Shaping a minibinder for a Sphingobium helix-turn-helix protein

How do you grip a surface that mixes several arginines with acidic groups and patches of hydrocarbon? Charged groups give up water when they meet a partner, so pairing them takes good geometry as well as opposite signs. That is the problem posed by this site on a helix-turn-helix protein from an unclassified Sphingobium. All structures and binding outcomes here are computed, not measured.

Target: MTRPISTDARHEHFAYCVQLFGGTTAFSRRLGIDERAIRRFINGERPIGDRLLEDTAKALRLLIAEATKAEEQIAAILQGSPTDPS

Starting binder: SSFSEEQKRELIEEVAITGRNNPLFRRLIAKYGEERVLRKVADILMGFEGIDPDSAYITDGDLNEALRKAEAALEAAEQ

Predicted complex (target, then binder):
Amino acid sequence: MTRPISTDARHEHFAYCVQLFGGTTAFSRRLGIDERAIRRFINGERPIGDRLLEDTAKALRLLIAEATKAEEQIAAILQGSPTDPS
Amino acid sequence: SSFSEEQKRELIEEVAITGRNNPLFRRLIAKYGEERVLRKVADILMGFEGIDPDSAYITDGDLNEALRKAEAALEAAEQ
């Protein structure tokens, strides 16, 4: 017997993703979604559909790229790199 | 459209929430009345690809596009 896939798993993961962006306000600004609407999704007042998850995934991919670039710049700074002094 | 009457009402609710501070939405409401603008915007959104009847998920971009189309349609109806 396989366990059922539930909307609770989608809601829990969506809420976790919102926290990765720094909370509801940050997520709202990043994705262009109304802050009150985000709270309704988190609270289970609306189902988490595929489009919202895909948009969240796109934003996560951008955040990962930004974080990678930020870390690379810190590493260069700590090594005193002359390659990008401007 | 595949939207039920309940889903249409839920979409209208999300339009009102998402648009509450939107300047174009407020201007259209002032000119044409809230009920007429809400119905027009929801009708337009129901025609967009990717709008899921089950979740009523819309972005600020979805709303802005629908508002521009609603403005054009409402102005044309005045002619």
């Amino acid at each position: 017997m396989t366990r059922p896939i539930s909307t609770d798993a989608r809601h829990e993961h969506f809420a976790y993703c919102v926290q990765l962006f720094g909370g509801t306000t940050a997520f709202s600004r990043r994705l262009g979604i109304d802050e009150r609407a985000i709270r309704r999704f988190i609270n289970g007042e609306r189902p988490i559909g595929d489009r919202l998850l895909e948009d969240t995934a796109k934003a996560l991919r951008l955040l990962i790229a930004e974080a990678t670039k930020a870390e690379e710049q810190i590493a260069a700074i700590l090594q005193g790199s002359p390659t990008d002094p401007s | 459209s595949s939207f039920s009457e309940e889903q249409k009402r839920e979409l209208i609710e999300e339009v009102a929430i998402t648009g509450r501070n939107n300047p174009l939405f407020r201007r259209l409401i002032a000119k044409y009345g809230e009920e007429r603008v809400l119905r027009k915007v929801a009708d337009i959104l129901m025609g967009f690809e990717g709008i899921d009847p089950d979740s009523a998920y819309i972005t600020d971009g979805d709303l802005n596009e629908a508002l521009r189309k609603a403005e054009a349609a409402l102005e044309a109806a005045e002619q």

Each design makes a few swaps in the incumbent, the best binder so far, and is compared with it. Swaps always refer to the 79-residue binder.

Design 1. Do E13D, S55M and Y57W send binding up, down or nowhere?

Result: Sharply down, by prediction, with no reliable pose. In the starting binder, E13 on the first helix forms salt bridges with target R40 and R46, and loop residue S55 brushes target P47. Nearby Y57 rests against target I33, F41, R51, L52 and D55, hydrogen bonding to the last. Aspartate shortens the reach, methionine adds bulk and tryptophan lacks the hydroxyl; any could be responsible.

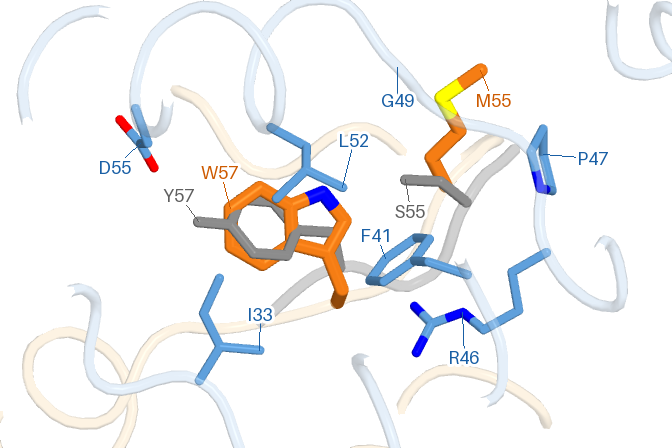
Y57W and S55M near target I33, F41, P47 and D55, with old side chains gray, new ones orange and target residues blue. Throughout, dashed lines are the polar contacts of just the one model drawn; the text counts only contacts that most of the models share.

Design 2. Would you expect E14A and T18S to destabilise the complex?

Result: No, it is predicted to be stabilised, and this becomes the incumbent. Both swaps trim the first helix. A14 gives up salt bridges to target R40 and R46, and S18 touches target D34 more lightly than threonine did. The lost contacts do not explain the gain, though alanine's liking for helices may help.

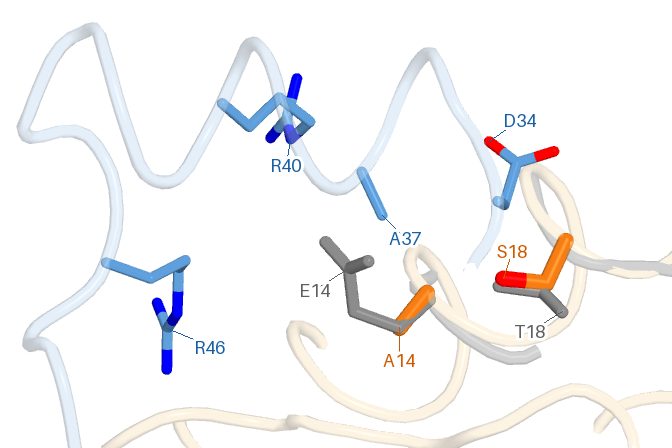
E14A and T18S with target D34, A37, R40 and R46.

Design 3. Are R20A, A56V and I58V favourable for binding?

Result: No, strongly unfavourable in the model, which finds no dependable pose. The incumbent's R20, on the first helix, pairs with target D34 and lies against target R36 despite their like charges. Alanine can supply neither that charge nor that reach. Loop residues A56 and I58 only graze the target, so R20A is the likeliest suspect.

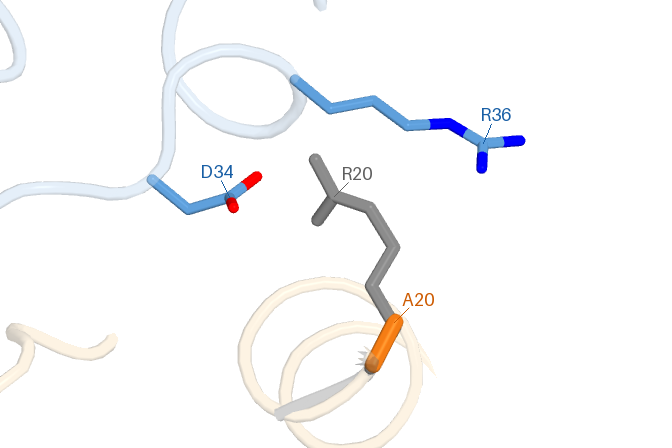
R20A laid onto the earlier pose, beside target D34 and R36.

Design 4. What do S55Q and I58Y do to affinity?

Result: Predicted affinity falls steeply. Q55 keeps target P47 and reaches F41, while Y58 loses the light touch on target I33. Elsewhere, S18 settles against target D34, but binder E13 and I17 both lose target R40. Larger loop residues may shift the helix from its seat.

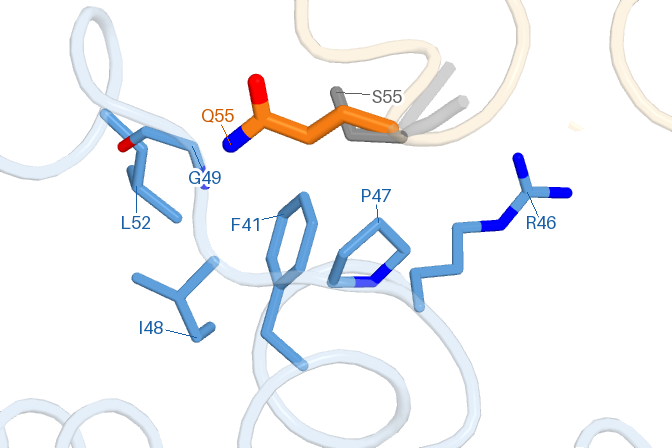
S55Q among target F41, R46, P47 and L52.

Design 5. Are S18D, D52N and S55N bad news for binding?

Result: Yes, very bad by prediction, and the pose is uncertain. S18D puts an acid where serine skims target D34, inviting repulsion. In the loop, D52N removes a charge near target G49, and S55N enlarges the residue against target P47. Their effects cannot be separated.

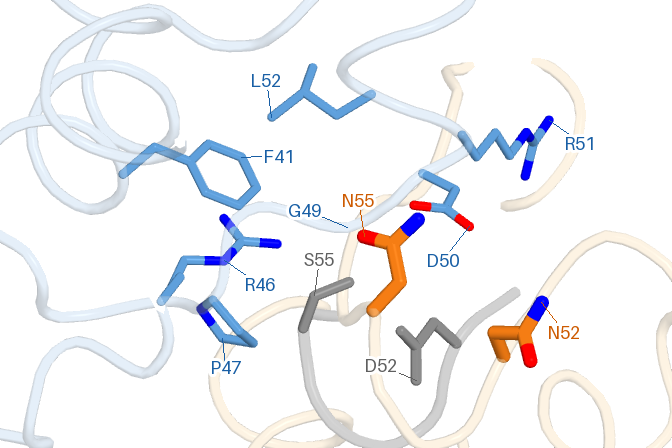
S55N and D52N near target F41, P47, G49 and R51.

Design 6. Would you rate I58F, D60E and D62F positive, negative or null for affinity?

Result: Strongly negative, as modelled. On the fourth helix, E60 keeps the backbone hydrogen bond to target G32, but F62 trades a salt bridge with target R51 for a glancing contact. F58 loses target I33. The missing charge pair is a plausible cause.

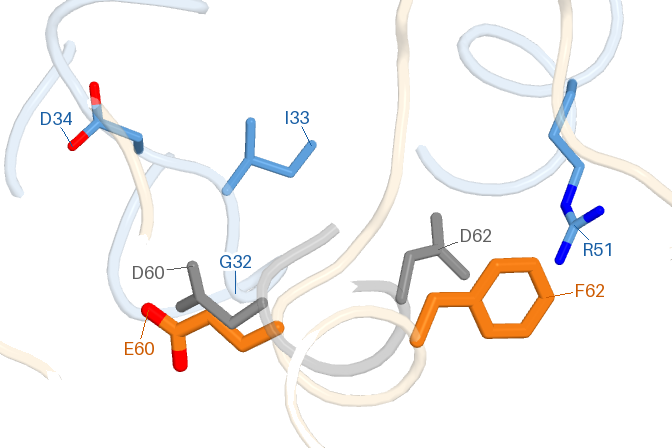
D60E and D62F with target G32, I33, D34 and R51.

Design 7. Up, down or flat: where do D54E, T59L and D62Q take binding?

Result: Far down in the prediction, without a trustworthy pose. Loop residues D54 and T59 make only faint contacts, with target P47 and around target R51 respectively. Glutamine at 62 is polar but neutral, so again the salt bridge to target R51 cannot form.

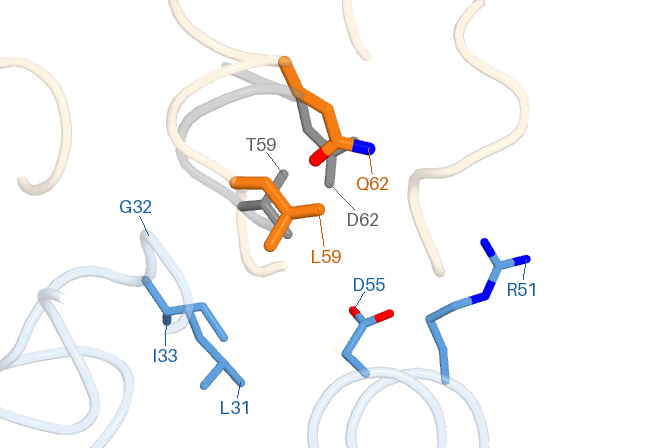
T59L and D62Q near target G32, I33, R51 and D55.

Design 8. Should R20M and S55Q destabilise the complex?

Result: Yes, severely, according to the model, and no pose is convincing. Methionine has much of arginine's length but no charge for target D34. Glutamine again replaces the small serine against target P47. Both positions have changed in earlier losses, so blame stays open.

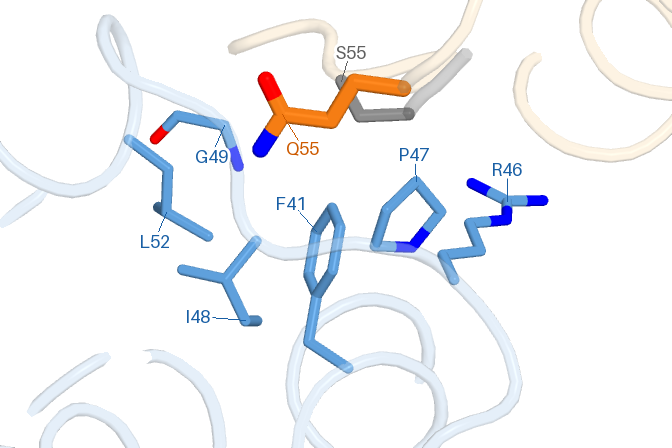
S55Q with target F41, R46, P47 and G49.

Design 9. Do E10R, R20G and D60Q favour binding?

Result: No, they are predicted to be highly unfavourable. On the first helix, R10 replaces a salt bridge to target R46 with two neighbouring positive charges. G20 loses target D34 and R36, and Q60 no longer makes the backbone hydrogen bond to target G32. Several attachment points appear to weaken together.

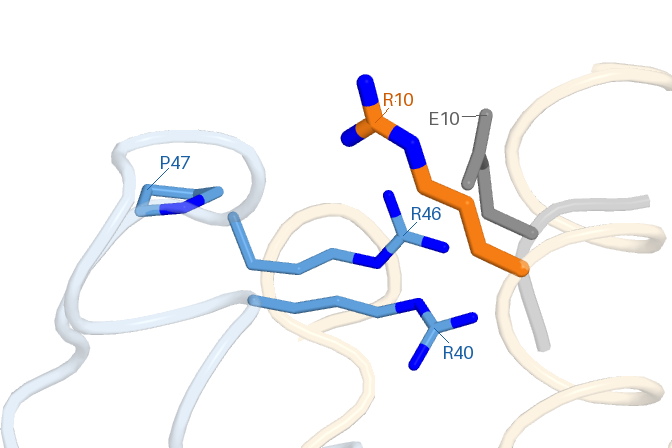
E10R beside target R40, R46 and P47.

Design 10. How do E13D, R20N and D54P affect affinity?

Result: Computed affinity drops greatly, and the binder cannot be placed with confidence. D13 keeps its charge but may fall short of target R40, and N20 cannot form a salt bridge with target D34. Proline also constrains the loop near target P47.

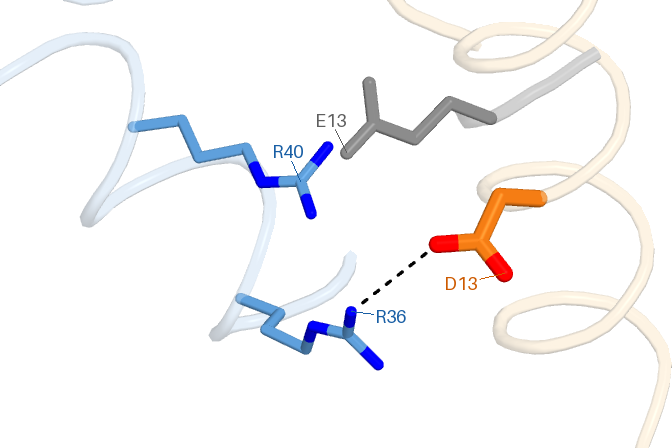
E13D with target R36 and R40.

Design 11. Do E13K, I51K and Y57D spell trouble for binding?

Result: Yes, serious trouble is predicted, with no settled pose. K13 puts a positive charge where glutamate pairs with target R40, and K51 adds another near target R51. Y57D replaces a broad ring with a small acid, a poor chemical match for target I33, F41 and L52.

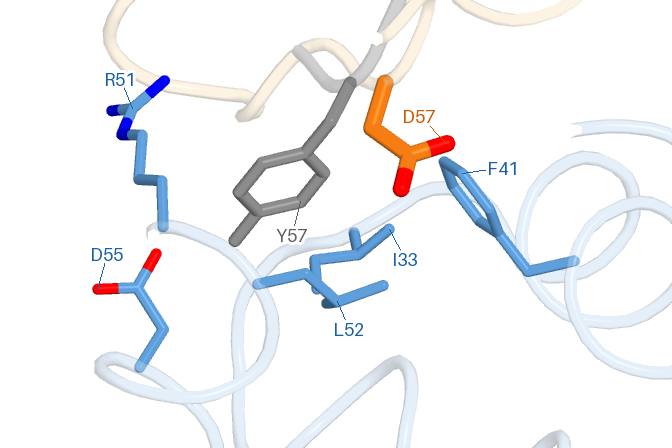
Y57D laid onto the earlier pose, among target I33, F41, R51, L52 and D55.

Design 12. Are E10L and R20E positive, negative or null for affinity?

Result: Heavily negative, by prediction. L10 still lies against target R46 but loses the salt bridge. E20 forms a new one with target R36 while giving up target D34. Turning a like-charge contact into an attraction looks appealing, yet here it apparently does not cover the losses.

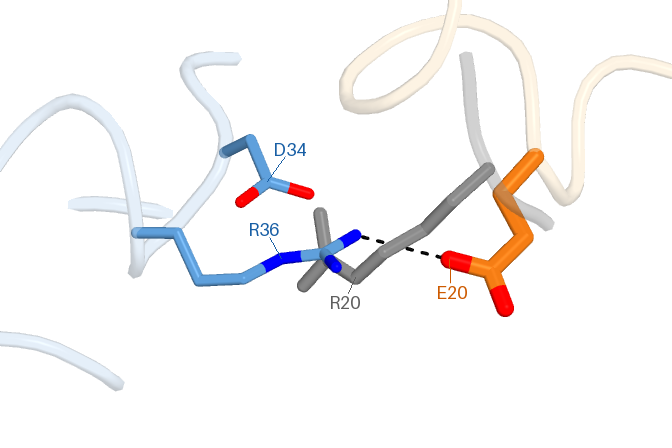
R20E with target D34 and R36.

Design 13. Which way do I12M, I29V and S55D move binding?

Result: Up, as predicted, making this the incumbent. Positions 12 and 29, on the first two helices, have no lasting target contact before or after. Binder D55 stays against target P47 and adds a hydrogen bond, involving backbone, with target R46. A short acid may suit this spot beside an arginine, where the neutral M, Q and N appeared only in losses. The other swaps could contribute through the fold.

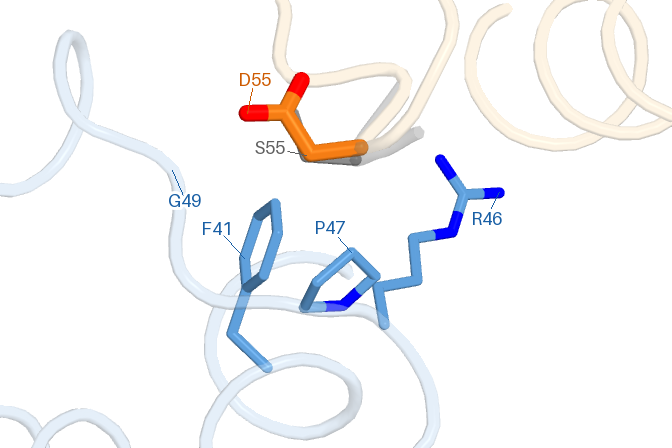
S55D with target F41, R46, P47 and G49.

Design 14. Would S18K and I58L make the complex less stable?

Result: Yes, much less in the model, with no credible pose. Lysine might seem a natural partner for target D34, but S18 also lies by target A37, and room may be limited. Leucine changes the loop's branching near target I33, which could matter too.

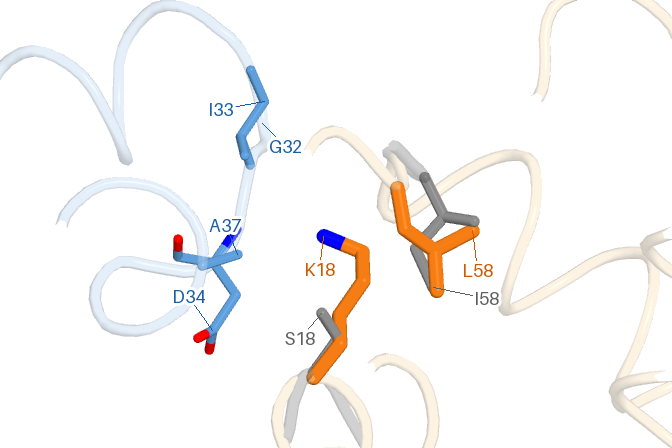
S18K and I58L laid onto the earlier pose, near target G32, I33, D34 and A37.

Design 15. Is the combination I51D, Y57M and I58V favourable for binding?

Result: No, it is expected to be very unfavourable, and the pose is unresolved. Binder D51 offers an acid near target R51, and V58 trims a marginal contact with target I33. Methionine at 57 stays hydrophobic but lacks both the flat ring and the hydroxyl available to target D55, probably the larger cost.

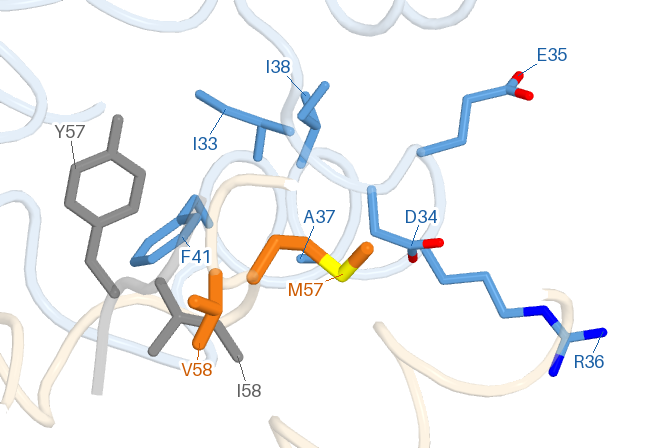
Y57M and I58V laid onto the earlier pose, near target I33, A37 and F41.

Design 16. What happens to affinity with E13F, I17T and G50M?

Result: Modelled affinity decreases sharply, with no secure pose. F13 cannot form the salt bridge to target R40. Further along the helix, T17 offers less hydrocarbon than the isoleucine lying against target R36 and R40. G50M removes a flexible loop glycine near target R51.

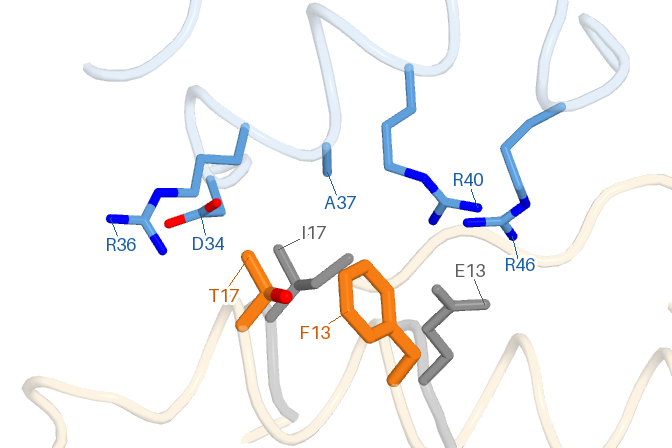
I17T and E13F with target R36, A37, R40 and R46.

Design 17. Are Q7E, D60L and D62E bad news for binding?

Result: No, good news by prediction, and this becomes the incumbent. L60 keeps the backbone hydrogen bond to target G32 and extends its packing to I33 and D34. E62 preserves the salt bridge with target R51, and binder Y57 gains a backbone hydrogen bond to that arginine. Position 7 stays off the interface. Broader packing with the charge pair intact may explain the gain, though no swap is isolated.

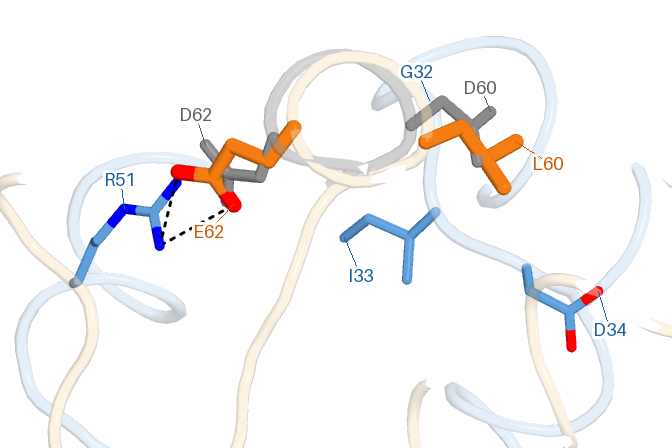
D60L and D62E with target G32, I33, D34 and R51.

Design 18. How would you rate K31R, F48M and A56S for affinity?

Result: Null, most likely, in the prediction, so the incumbent stays. Positions 31, on the second helix, and 48, in the loop, make no lasting target contact either way. S56 turns a faint touch on target R46 into a hydrogen bond, which perhaps only replaces one with water.

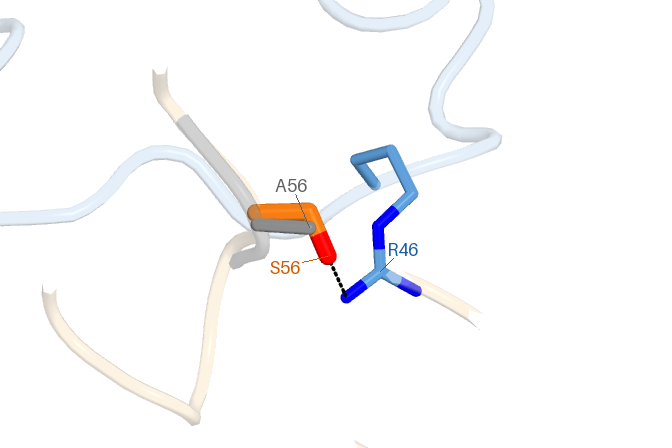
A56S beside target R46.

The best binder is design 17, carrying Q7E, I12M, E14A, T18S, I29V, S55D, D60L and D62E. It is predicted to bind far better than the start, with a confidently modelled interface.

Final binder: SSFSEEEKRELMEAVAISGRNNPLFRRLVAKYGEERVLRKVADILMGFEGIDPDDAYITLGELNEALRKAEAALEAAEQ

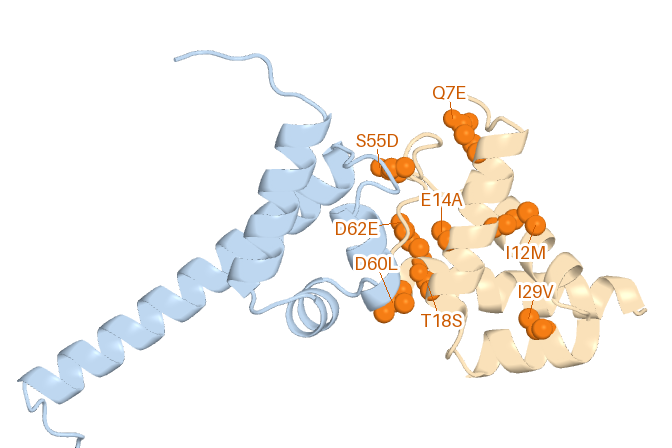
The whole final complex, with the target pale blue, the binder pale orange and side chains that differ from the start as orange spheres.

What does this target want? Because swaps came in groups, the preferences are inferences. On the binder's first helix, the predictions favour glutamates at 10 and 13 for target R46 and R40, isoleucine at 17 against target R36 and R40, a small residue at 18, and arginine at 20 for target D34. Position 14 needs no acid. In the loop, they favour aspartate at 55 beside target R46 and P47, and tyrosine at 57 against target I33, F41, R51, L52 and D55. On the fourth helix, they favour leucine at 60 over target G32 to D34, and an acid at 62 for target R51.

The predictions discourage replacing binder E13, R20, Y57 or I58, removing the acid at 10 or 62, charging position 18, and putting larger neutral residues at 55. Every design that did so fared far worse, even where it gained a new contact.